The target is a sortase from Bacteroidales.

Target sequence: MKIYHGSTEIIHTPTILETQRFLDFGKGFYTTTNYEQAQRWALIKQKRIGTNAEAIVNVYNFDEKMLESDIFRVKLYKYTDEAWLDFIVTNRRTIAPHDFDIVMGAVANDTLYQTLTLYETGILTKQETIVRLKAHILFDQLSFHTAEVLKHVKFEDSVNLVL

Starting nanobody sequence: EVQLLESGGGLVQPGGSLRLSCAASGRTDNIDAMGWFRQAPGKGREFVATISLDNGKTYYGDSVKGRFTISRDNSKNTAYLQMNSLRAEDTAVYYCAAELGSYYTSRHESNMYYWGQGTQVTVSS

Computed backbone of the complex, before any changes:
């Protein structure tokens, strides 16, 4: 399967950055199957650095058979249910010691972030939060959390979005 | 919320059989898999078996393959573990567990969201 990562750099060999904090699925290398989402992320990162930075979509191949093998610990969240919500809140609150090599599921966007904030501040109950989250069309991310699994994320190409 | 209720544990002689049941109650719509893990005294929790409630696919721990059979009754939200040819090494607390919203049935305790309180199985002469 093709997966994409938006950045300001060409990343031939993905790594897990130790400076990552408060991510939805914890420290890891985050990808999407949605090319347009990767484009938006690359442009956001470019704007944070300045107009001299590049906006790059990195393209990788990953063998999707690895997702159902017992070689790696995998969690593929089908829904934004109570299990997903607890996992997201835990990882956003801590420096993320979970045991998964691979996680897939919905990640926060502006709409999800607002609903999650209302839950985290006690304005919404867990069930009210879940009901609101089900009303959204969501884009999944596929995240990689160990060096071992990243060996299976094979660089294919890069696309420079500037100019 | 979901509650898992195990039953069928007890004392049995080596070579005997037991059948465990795990009934799920509450908001069960998102349960995609059920299974058992076991914990012997002084040991970590060990995977025993899981079954997909969607397609019936099963997985077994290496130590129980060929002796234990997991099955389901979706109309009752219940999973069953038939344990045959029991050995002293099978003595443990058996925990029912349920996995929510997953595309693939897992074999790891980290994937399980709901847990039962456990039922004791003792294999002794």
């Amino acid at each position: 399967m093709k997966i994409y990562h938006g950045s300001t750099e060409i990343i031939h060999t993905p790594t897990i950055l130790e400076t990552q904090r408060f991510l939805d699925f914890g420290k890891g290398f985050y990808t999407t199957t949605n090319y347009e989402q990767a484009q938006r992320w690359a442009l956001i990162k470019q704007k944070r650095i300045g107009t001299n930075a590049e906006a790059i979509v990195n393209v990788y191949n990953f063998d999707e058979k690895m997702l159902e093998s017992d070689i790696f610990r995998v969690k593929l969240y089908k829904y934004t249910d109570e299990a997903w919500l607890d996992f997201i809140v835990t990882n956003r609150r801590t420096i993320a010691p979970h045991d998964f090599d691979i996680v897939m599921g919905a990640v926060a966007n502006d709409t999800l972030y607002q609903t999650l904030t209302l839950y985290e501040t006690g304005i919404l109950t867990k069930q009210e939060t879940i009901v609101r989250l089900k009303a959204h069309i969501l884009f999944d991310q596929l995240s990689f959390h160990t060096a071992e699994v990243l060996k299976h994320v094979k660089f294919e190409d890069s696309v420079n979005l500037v100019l | 919320e979901v509650q898992l209720l195990e039953s069928g544990g007890g004392l049995v002689q080596p070579g005997g059989s037991l059948r465990l049941s795990c009934a799920a109650s509450g908001r069960t719509d998102n349960i995609d898999a059920m299974g058992w893990f076991r914990q012997a005294p002084g040991k970590g929790r060990e995977f025993v078996a899981t079954i997909s409630l969607d397609n019936g696919k099963t997985y077994y721990g290496d130590s129980v393959k060929g002796r234990f059979t997991i099955s389901r009754d979706n109309s009752k939200n219940t999973a069953y573990l038939q344990m045959n040819s029991l050995r002293a090494e099978d003595t443990a607390v058996y925990y029912c567990a349920a996995e929510l919203g997953s595309y693939y049935t897992s074999r790891h305790e980290s994937n399980m969201y709901y847990w039962g309180q456990g039922t004791q199985v003792t294999v002794s002469s």

Every structure and outcome below reflects a computed view of the interface, not a laboratory measurement.

The first candidate, p.His108Arg, replaces a histidine in the nanobody's CDR3 loop that rests against target Arg73. With this mutation in place, predicted binding falls sharply. The nanobody can no longer be placed reliably, perhaps because the new positive charge faces a target arginine. The starting design remains the current lead.

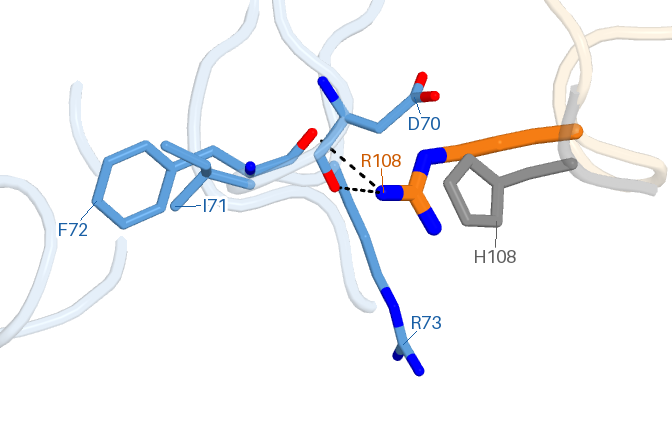
Close-up of p.His108Arg near target Asp70 and Arg73, with the old side chain gray, the new one orange and target residues blue. Dashes in these pictures mark polar contacts in a single prediction; the description keeps to bonds found in a majority of the models.

In p.Asn30Met/p.Tyr113Trp, the original CDR1 asparagine touches target Tyr79, while the CDR3 tyrosine lies against target Glu82, Ala83 and Asp86 and hydrogen-bonds to Asp86 and Lys126. For this variant, the predicted strength of binding shrinks greatly. No dependable arrangement emerges. Tryptophan is bulkier than tyrosine and lacks its hydroxyl, which may disturb that polar site, although either mutation could be responsible.

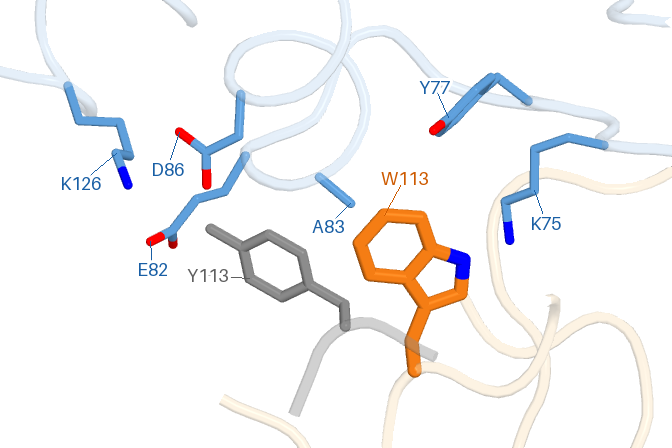
Close-up of p.Tyr113Trp with target Glu82, Ala83, Asp86 and Lys126.

The mutation p.Leu100Phe alters a CDR3 leucine that contacts target Asp81, Glu82 and Ala83 and whose backbone hydrogen-bonds to target Lys75. Introducing it yields a large decline in predicted binding. The geometry of the complex becomes uncertain, suggesting that a rigid ring fits poorly where the smaller leucine sits.

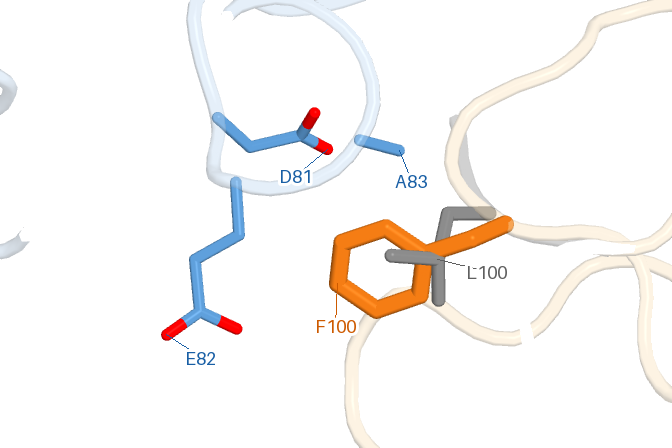
Close-up of p.Leu100Phe with target Asp81, Glu82 and Ala83.

Candidate p.Leu100Arg/p.Asn111Arg changes the same leucine and CDR3 Asn111, which touches target Phe100 and hydrogen-bonds to the backbone of target Val74. With both mutations, modelled binding weakens markedly. No trustworthy contacts can be assigned. Two long, charged side chains may crowd the interface, but their effects are not separated.

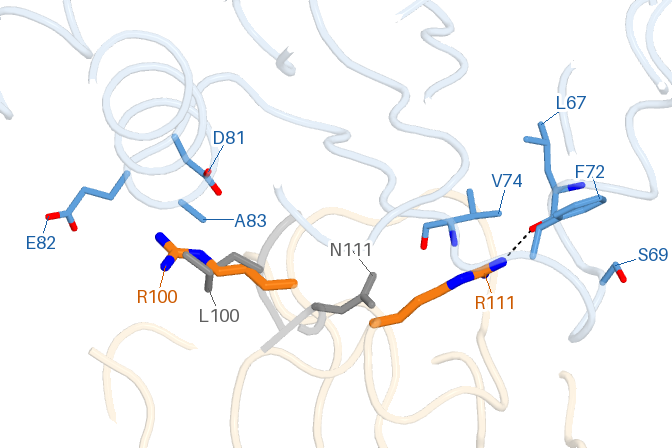
Close-up of p.Leu100Arg/p.Asn111Arg with target Val74, Asp81, Glu82 and Ala83.

In p.His108Ser, a small polar residue replaces the CDR3 histidine beside target Arg73. With serine in place, predicted binding falls steeply. The nanobody's position is unresolved. Since both a longer and a shorter replacement fare badly, the flat histidine ring probably provides a fit that neither reproduces.

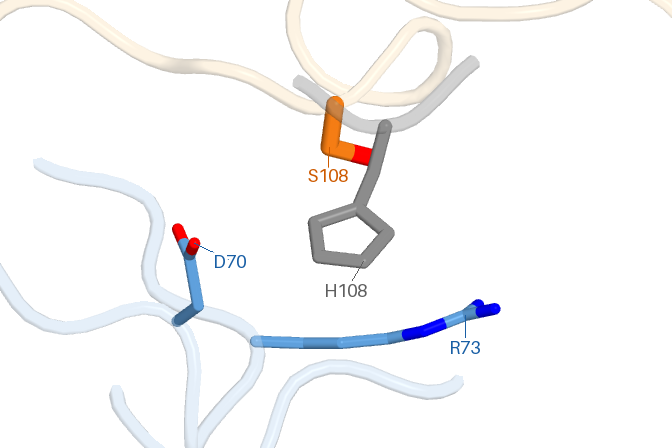
Close-up of p.His108Ser with target Asp70 and Arg73.

Candidate p.Tyr103Phe/p.Asn111Ala removes the hydroxyl of CDR3 Tyr103, a residue contacting target Leu76, Lys78 and Met104, and trims the asparagine bonded to the target Val74 backbone. For this variant, the computed strength of binding grows, and it becomes the current lead. Binder Phe103 lies along target Leu76, Tyr77 and Lys78 and forms a backbone-to-backbone hydrogen bond with Leu76. Binder Ala111 still touches target Phe100, while binder Ser106 takes over the bond to target Val74. The loop may settle better along this target strand, though neither mutation can be credited alone.

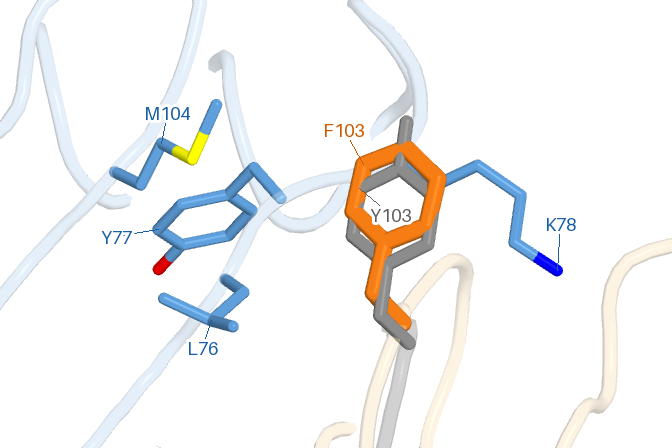
Close-up of p.Tyr103Phe with target Leu76, Tyr77, Lys78 and Met104.

The pair p.Gly101Asp/p.Tyr113Lys replaces a CDR3 glycine, whose backbone hydrogen-bonds to that of target Lys78, and the tyrosine bonded to target Asp86 and Lys126. Introducing it gives a steep decline in expected binding. The complex is poorly defined. A side chain at binder position 101 may obstruct the backbone pairing, and the new lysine may be repelled by target Lys126.

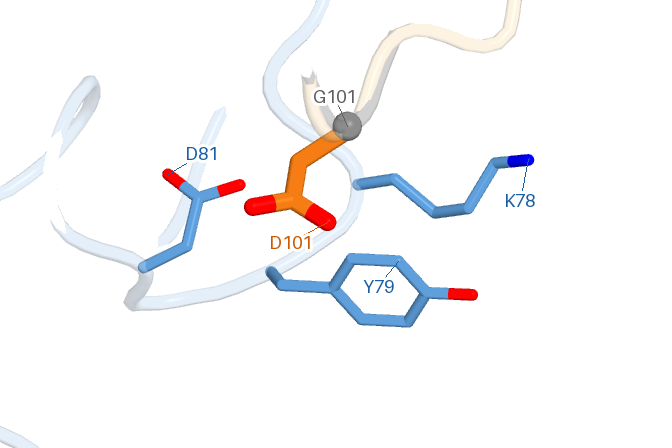
Close-up of p.Gly101Asp, laid onto the earlier design's pose, with target Lys78, Tyr79 and Asp81.

The mutation p.Arg107Leu removes a CDR3 arginine that forms a salt bridge with target Asp70 and hydrogen-bonds to the backbones of target Glu68 and Ser69. With leucine, predicted binding weakens. The new side chain finds no lasting contact, presumably because a hydrocarbon cannot engage a carboxylate or backbone oxygens as arginine does. Binder His108 gains hydrogen bonds to target Arg73 and Asp99, which apparently do not compensate.

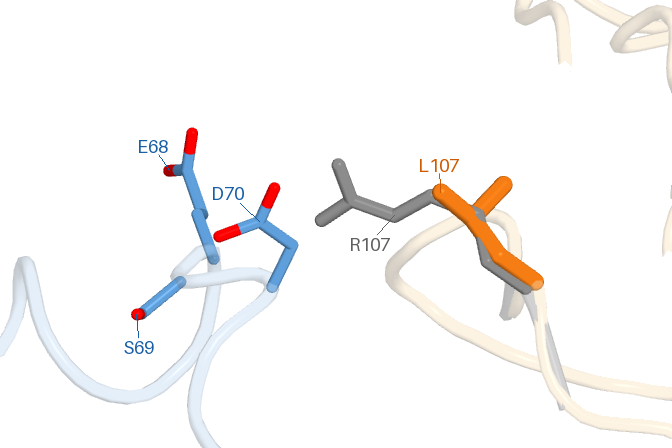
Close-up of p.Arg107Leu with target Glu68, Ser69 and Asp70.

Candidate p.Arg27Asn/p.Tyr113Asp shortens a CDR1 arginine hydrogen-bonded to target Gln127, as well as the tyrosine beside target Glu82 and Asp86. With both in place, modelled binding falls sharply. No reliable placement is found. The aspartate plausibly suffers repulsion from those acidic residues, and the CDR1 change may add to the loss.

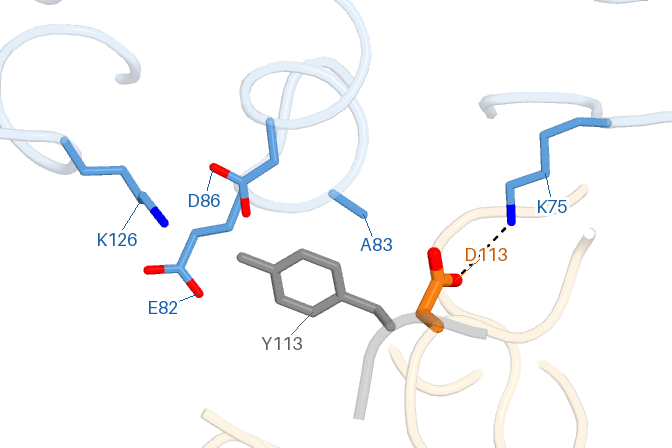
Close-up of p.Tyr113Asp with target Glu82, Asp86 and Lys126.

The single mutation p.Tyr113Gln isolates that CDR3 tyrosine, with its contacts to the target helices bearing Asp86 and Lys126. For this variant, the predicted strength of binding shrinks greatly. The interface is left undetermined. Glutamine can also form hydrogen bonds, so the result suggests that polarity is insufficient without the reach and flat surface of tyrosine.

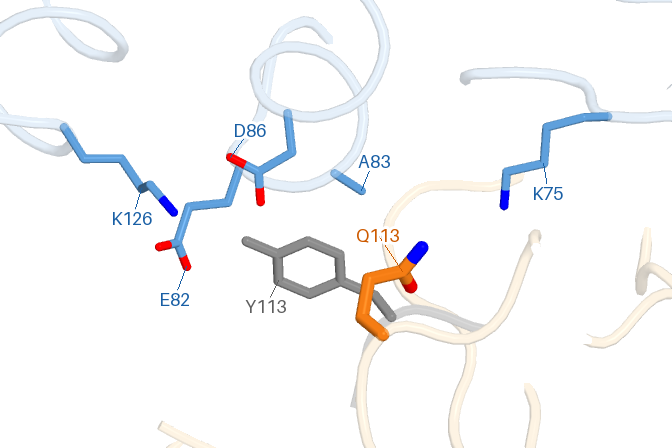
Close-up of p.Tyr113Gln with target Glu82, Ala83, Asp86 and Lys126.

In p.Asp32Trp, a large aromatic residue replaces the CDR1 aspartate that forms a salt bridge with target Lys78. Introducing it brings an improvement in predicted binding, and this candidate becomes the current lead. The tryptophan only grazes target Lys78. Binder Tyr114 gains close contact with target Glu82, whereas binder Phe103 loses its backbone bond to target Leu76 and its contact with target Tyr77, and binder Ser106 loses its bond to target Val74. The salt bridge appears dispensable, but these contacts do not explain the gain.

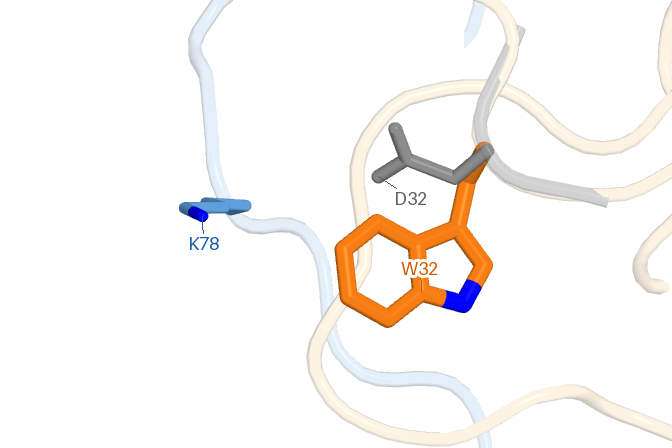
Close-up of p.Asp32Trp with target Lys78.

The mutation p.Tyr104Leu alters a CDR3 tyrosine that sits against target Leu67, Glu68 and Leu76. With leucine, computed binding weakens markedly. The new side chain touches the same residues, while binder Ser106 regains its bond to target Val74 and binder Tyr114 loses its close packing with target Glu82. A poorer match in shape is possible, but the contacts hardly account for so large a loss.

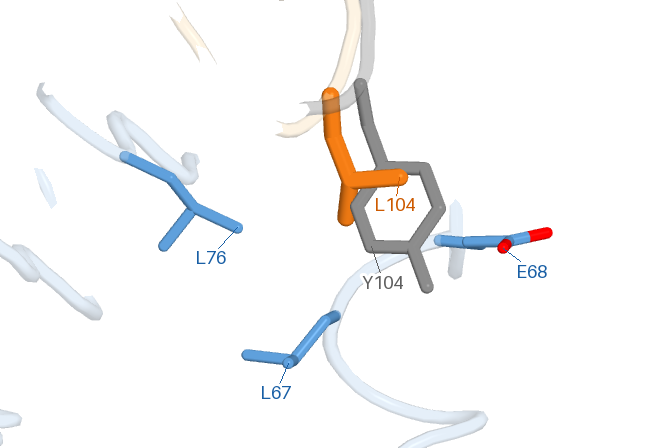
Close-up of p.Tyr104Leu with target Leu67, Glu68 and Leu76.

Candidate p.Phe103Tyr/p.Tyr104Ile restores tyrosine where phenylalanine touches target Leu76 and Lys78, and substitutes isoleucine for the neighboring tyrosine on target Leu67, Glu68 and Leu76. With both in place, predicted binding rises, making this the current lead. Binder Tyr103 again reaches target Met104, and binder Ile104 contacts target Glu68, Val74 and Leu76. Isoleucine branches closer to the backbone than leucine and may fit this hydrophobic stretch of strand better, although the restored tyrosine could equally supply the gain.

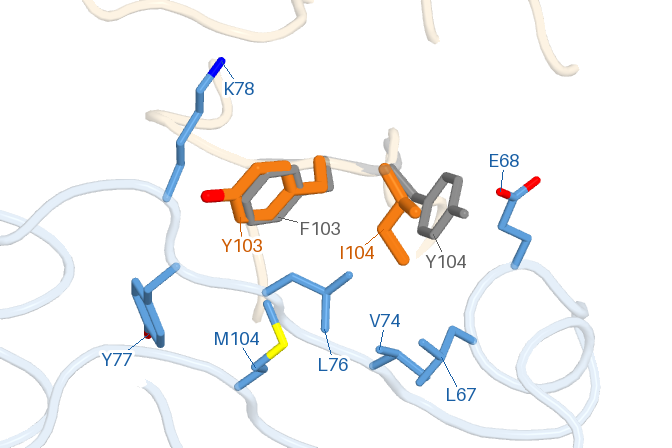
Close-up of p.Phe103Tyr/p.Tyr104Ile with target Glu68, Val74, Leu76, Lys78 and Met104.

The pair p.Glu99Leu/p.Gly101Asp changes the CDR3 glutamate that forms a salt bridge with target Lys75 and the glycine paired with the target Lys78 backbone. For this variant, the expected strength of binding shrinks drastically. The nanobody has no well-supported position. Leucine cannot keep the charge pair, and aspartate may crowd the backbone, but neither is tested alone.

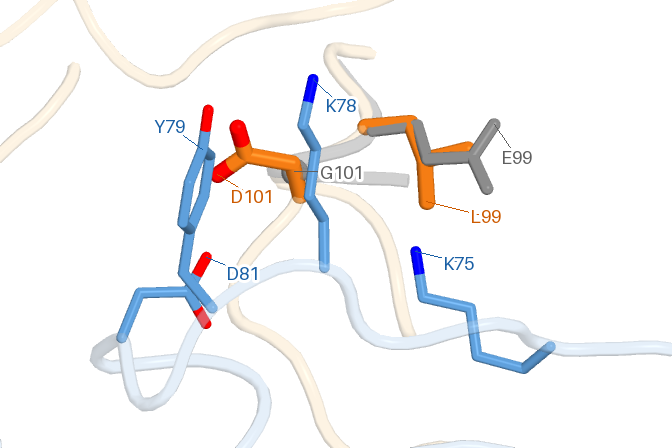
Close-up of p.Glu99Leu/p.Gly101Asp, laid onto the earlier design's pose, with target Lys75, Lys78, Tyr79 and Asp81.

In p.Arg107Tyr, the outgoing CDR3 arginine pairs with target Asp70 and hydrogen-bonds to the target Glu68 backbone. Introducing tyrosine produces a large decline in predicted binding. New contacts cannot be read with confidence. Together with the leucine result, this suggests that the acidic site needs positive charge, for which bulk is no substitute.

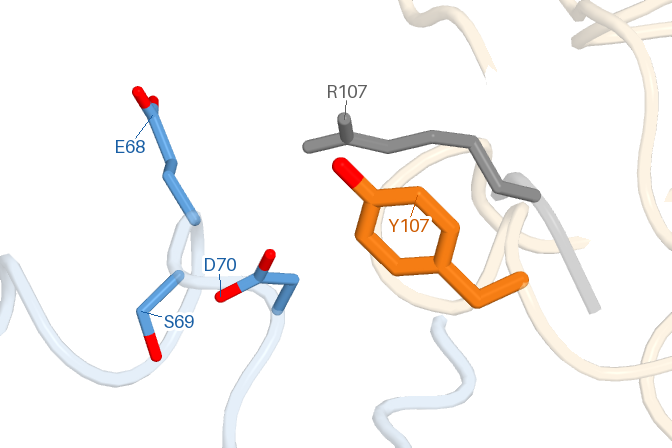
Close-up of p.Arg107Tyr with target Glu68, Ser69 and Asp70.

Candidate p.Ser102Asp/p.Ala111Glu replaces a CDR3 serine hydrogen-bonded to the target Leu76 backbone and the alanine against target Phe100. With these two acids, modelled binding weakens severely. The arrangement of the chains is uncertain. Either carboxylate may be costly to bury, one beside backbone and the other beside an aromatic ring.

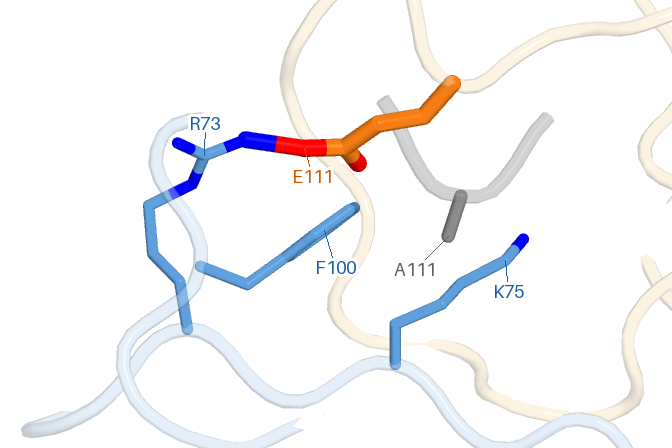
Close-up of p.Ala111Glu with target Arg73, Lys75 and Phe100.

The pair p.Glu99Asn/p.Ser110Tyr neutralizes the binder's partner for target Lys75 and enlarges a CDR3 serine that hydrogen-bonds to target Asp99 and touches target Phe100. With both in place, predicted binding falls steeply. No convincing complex results. Loss of the salt bridge, shared with the earlier leucine substitution of binder Glu99, is one possible cause, and crowding by the new ring is another.

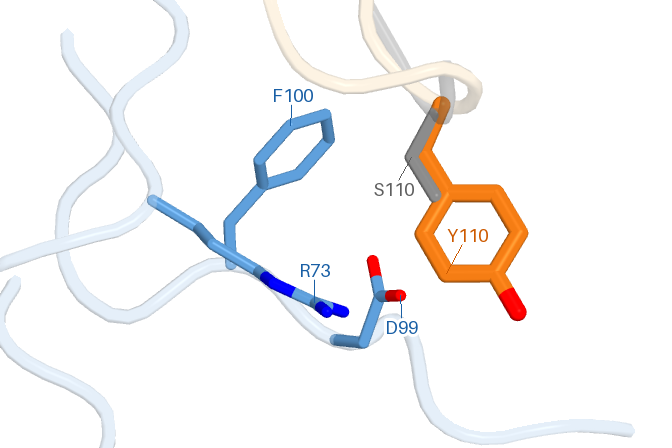
Close-up of p.Ser110Tyr, laid onto the earlier design's pose, with target Arg73, Asp99 and Phe100.

Candidate p.Ile104Val/p.Tyr113Glu shortens the isoleucine on target Glu68, Val74 and Leu76 and replaces the tyrosine bonded to target Asp86 and Lys126. For this variant, the computed strength of binding shrinks greatly. Binder Val104 no longer reaches target Val74. Binder Glu113 touches target Ala83 and forms a salt bridge with target Lys75, but the tyrosine's hydrogen bonds are gone. The backbone bond to target Lys75 passes from binder Leu100 to binder Ala111, that leucine leaves target Asp81, and binder Arg27 releases target Gln127. The new charge pair apparently cannot offset these losses, to which both mutations may contribute.

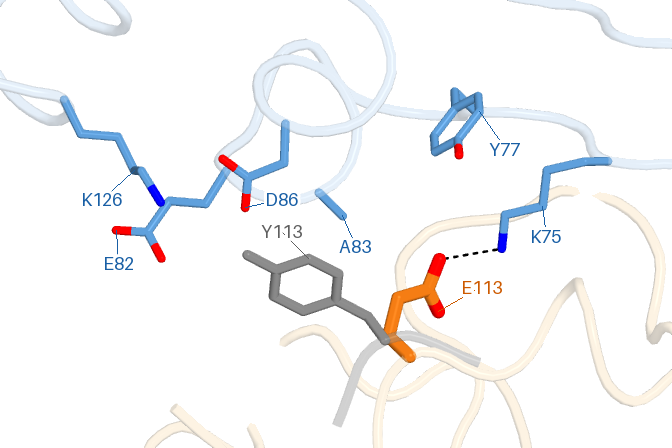
Close-up of p.Tyr113Glu with target Lys75, Ala83, Asp86 and Lys126.

The best design overall is therefore p.Asp32Trp/p.Tyr104Ile/p.Asn111Ala, with position 103 returned to its original tyrosine. Its interface is modelled with confidence, and it is predicted to bind far better than the starting nanobody.

Final nanobody sequence: EVQLLESGGGLVQPGGSLRLSCAASGRTDNIWAMGWFRQAPGKGREFVATISLDNGKTYYGDSVKGRFTISRDNSKNTAYLQMNSLRAEDTAVYYCAAELGSYITSRHESAMYYWGQGTQVTVSS

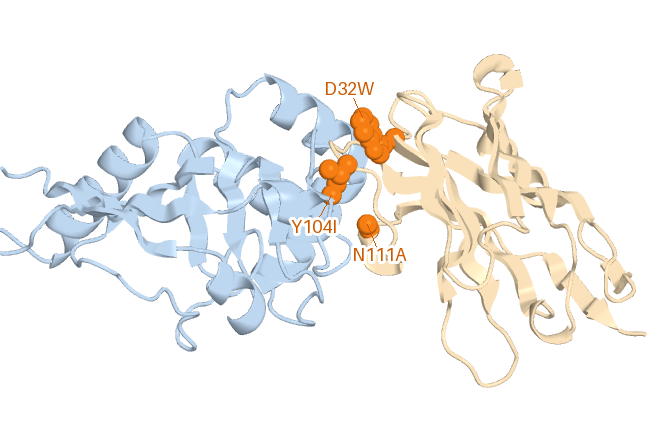
The whole final complex, with the target pale blue, the binder pale orange and side chains that differ from the start as orange spheres.

The predictions favor a binder whose CDR3 follows the target from Val74 to Lys78, held by hydrogen bonds from binder Leu100, Gly101 and Ser102 that each involve backbone. Single mutations support keeping four binder residues: aliphatic Leu100 against target Asp81 to Ala83, positive Arg107 at target Asp70, the His108 ring beside target Arg73, and Tyr113 linking target Asp86 and Lys126. Paired mutations suggest, less directly, keeping acidic Glu99 opposite target Lys75 and small residues at binder positions 101, 102, 110 and 111.

Binder Tyr103 and Ile104 are favored together over the hydrophobic surface around target Leu76, and tryptophan is preferred to aspartate at binder position 32 for reasons that remain unclear. In the binder, the predictions argue against leucine at 104, at least beside Phe103, against adding bulk or charge at the small CDR3 positions, and against giving up Arg107 or Tyr113.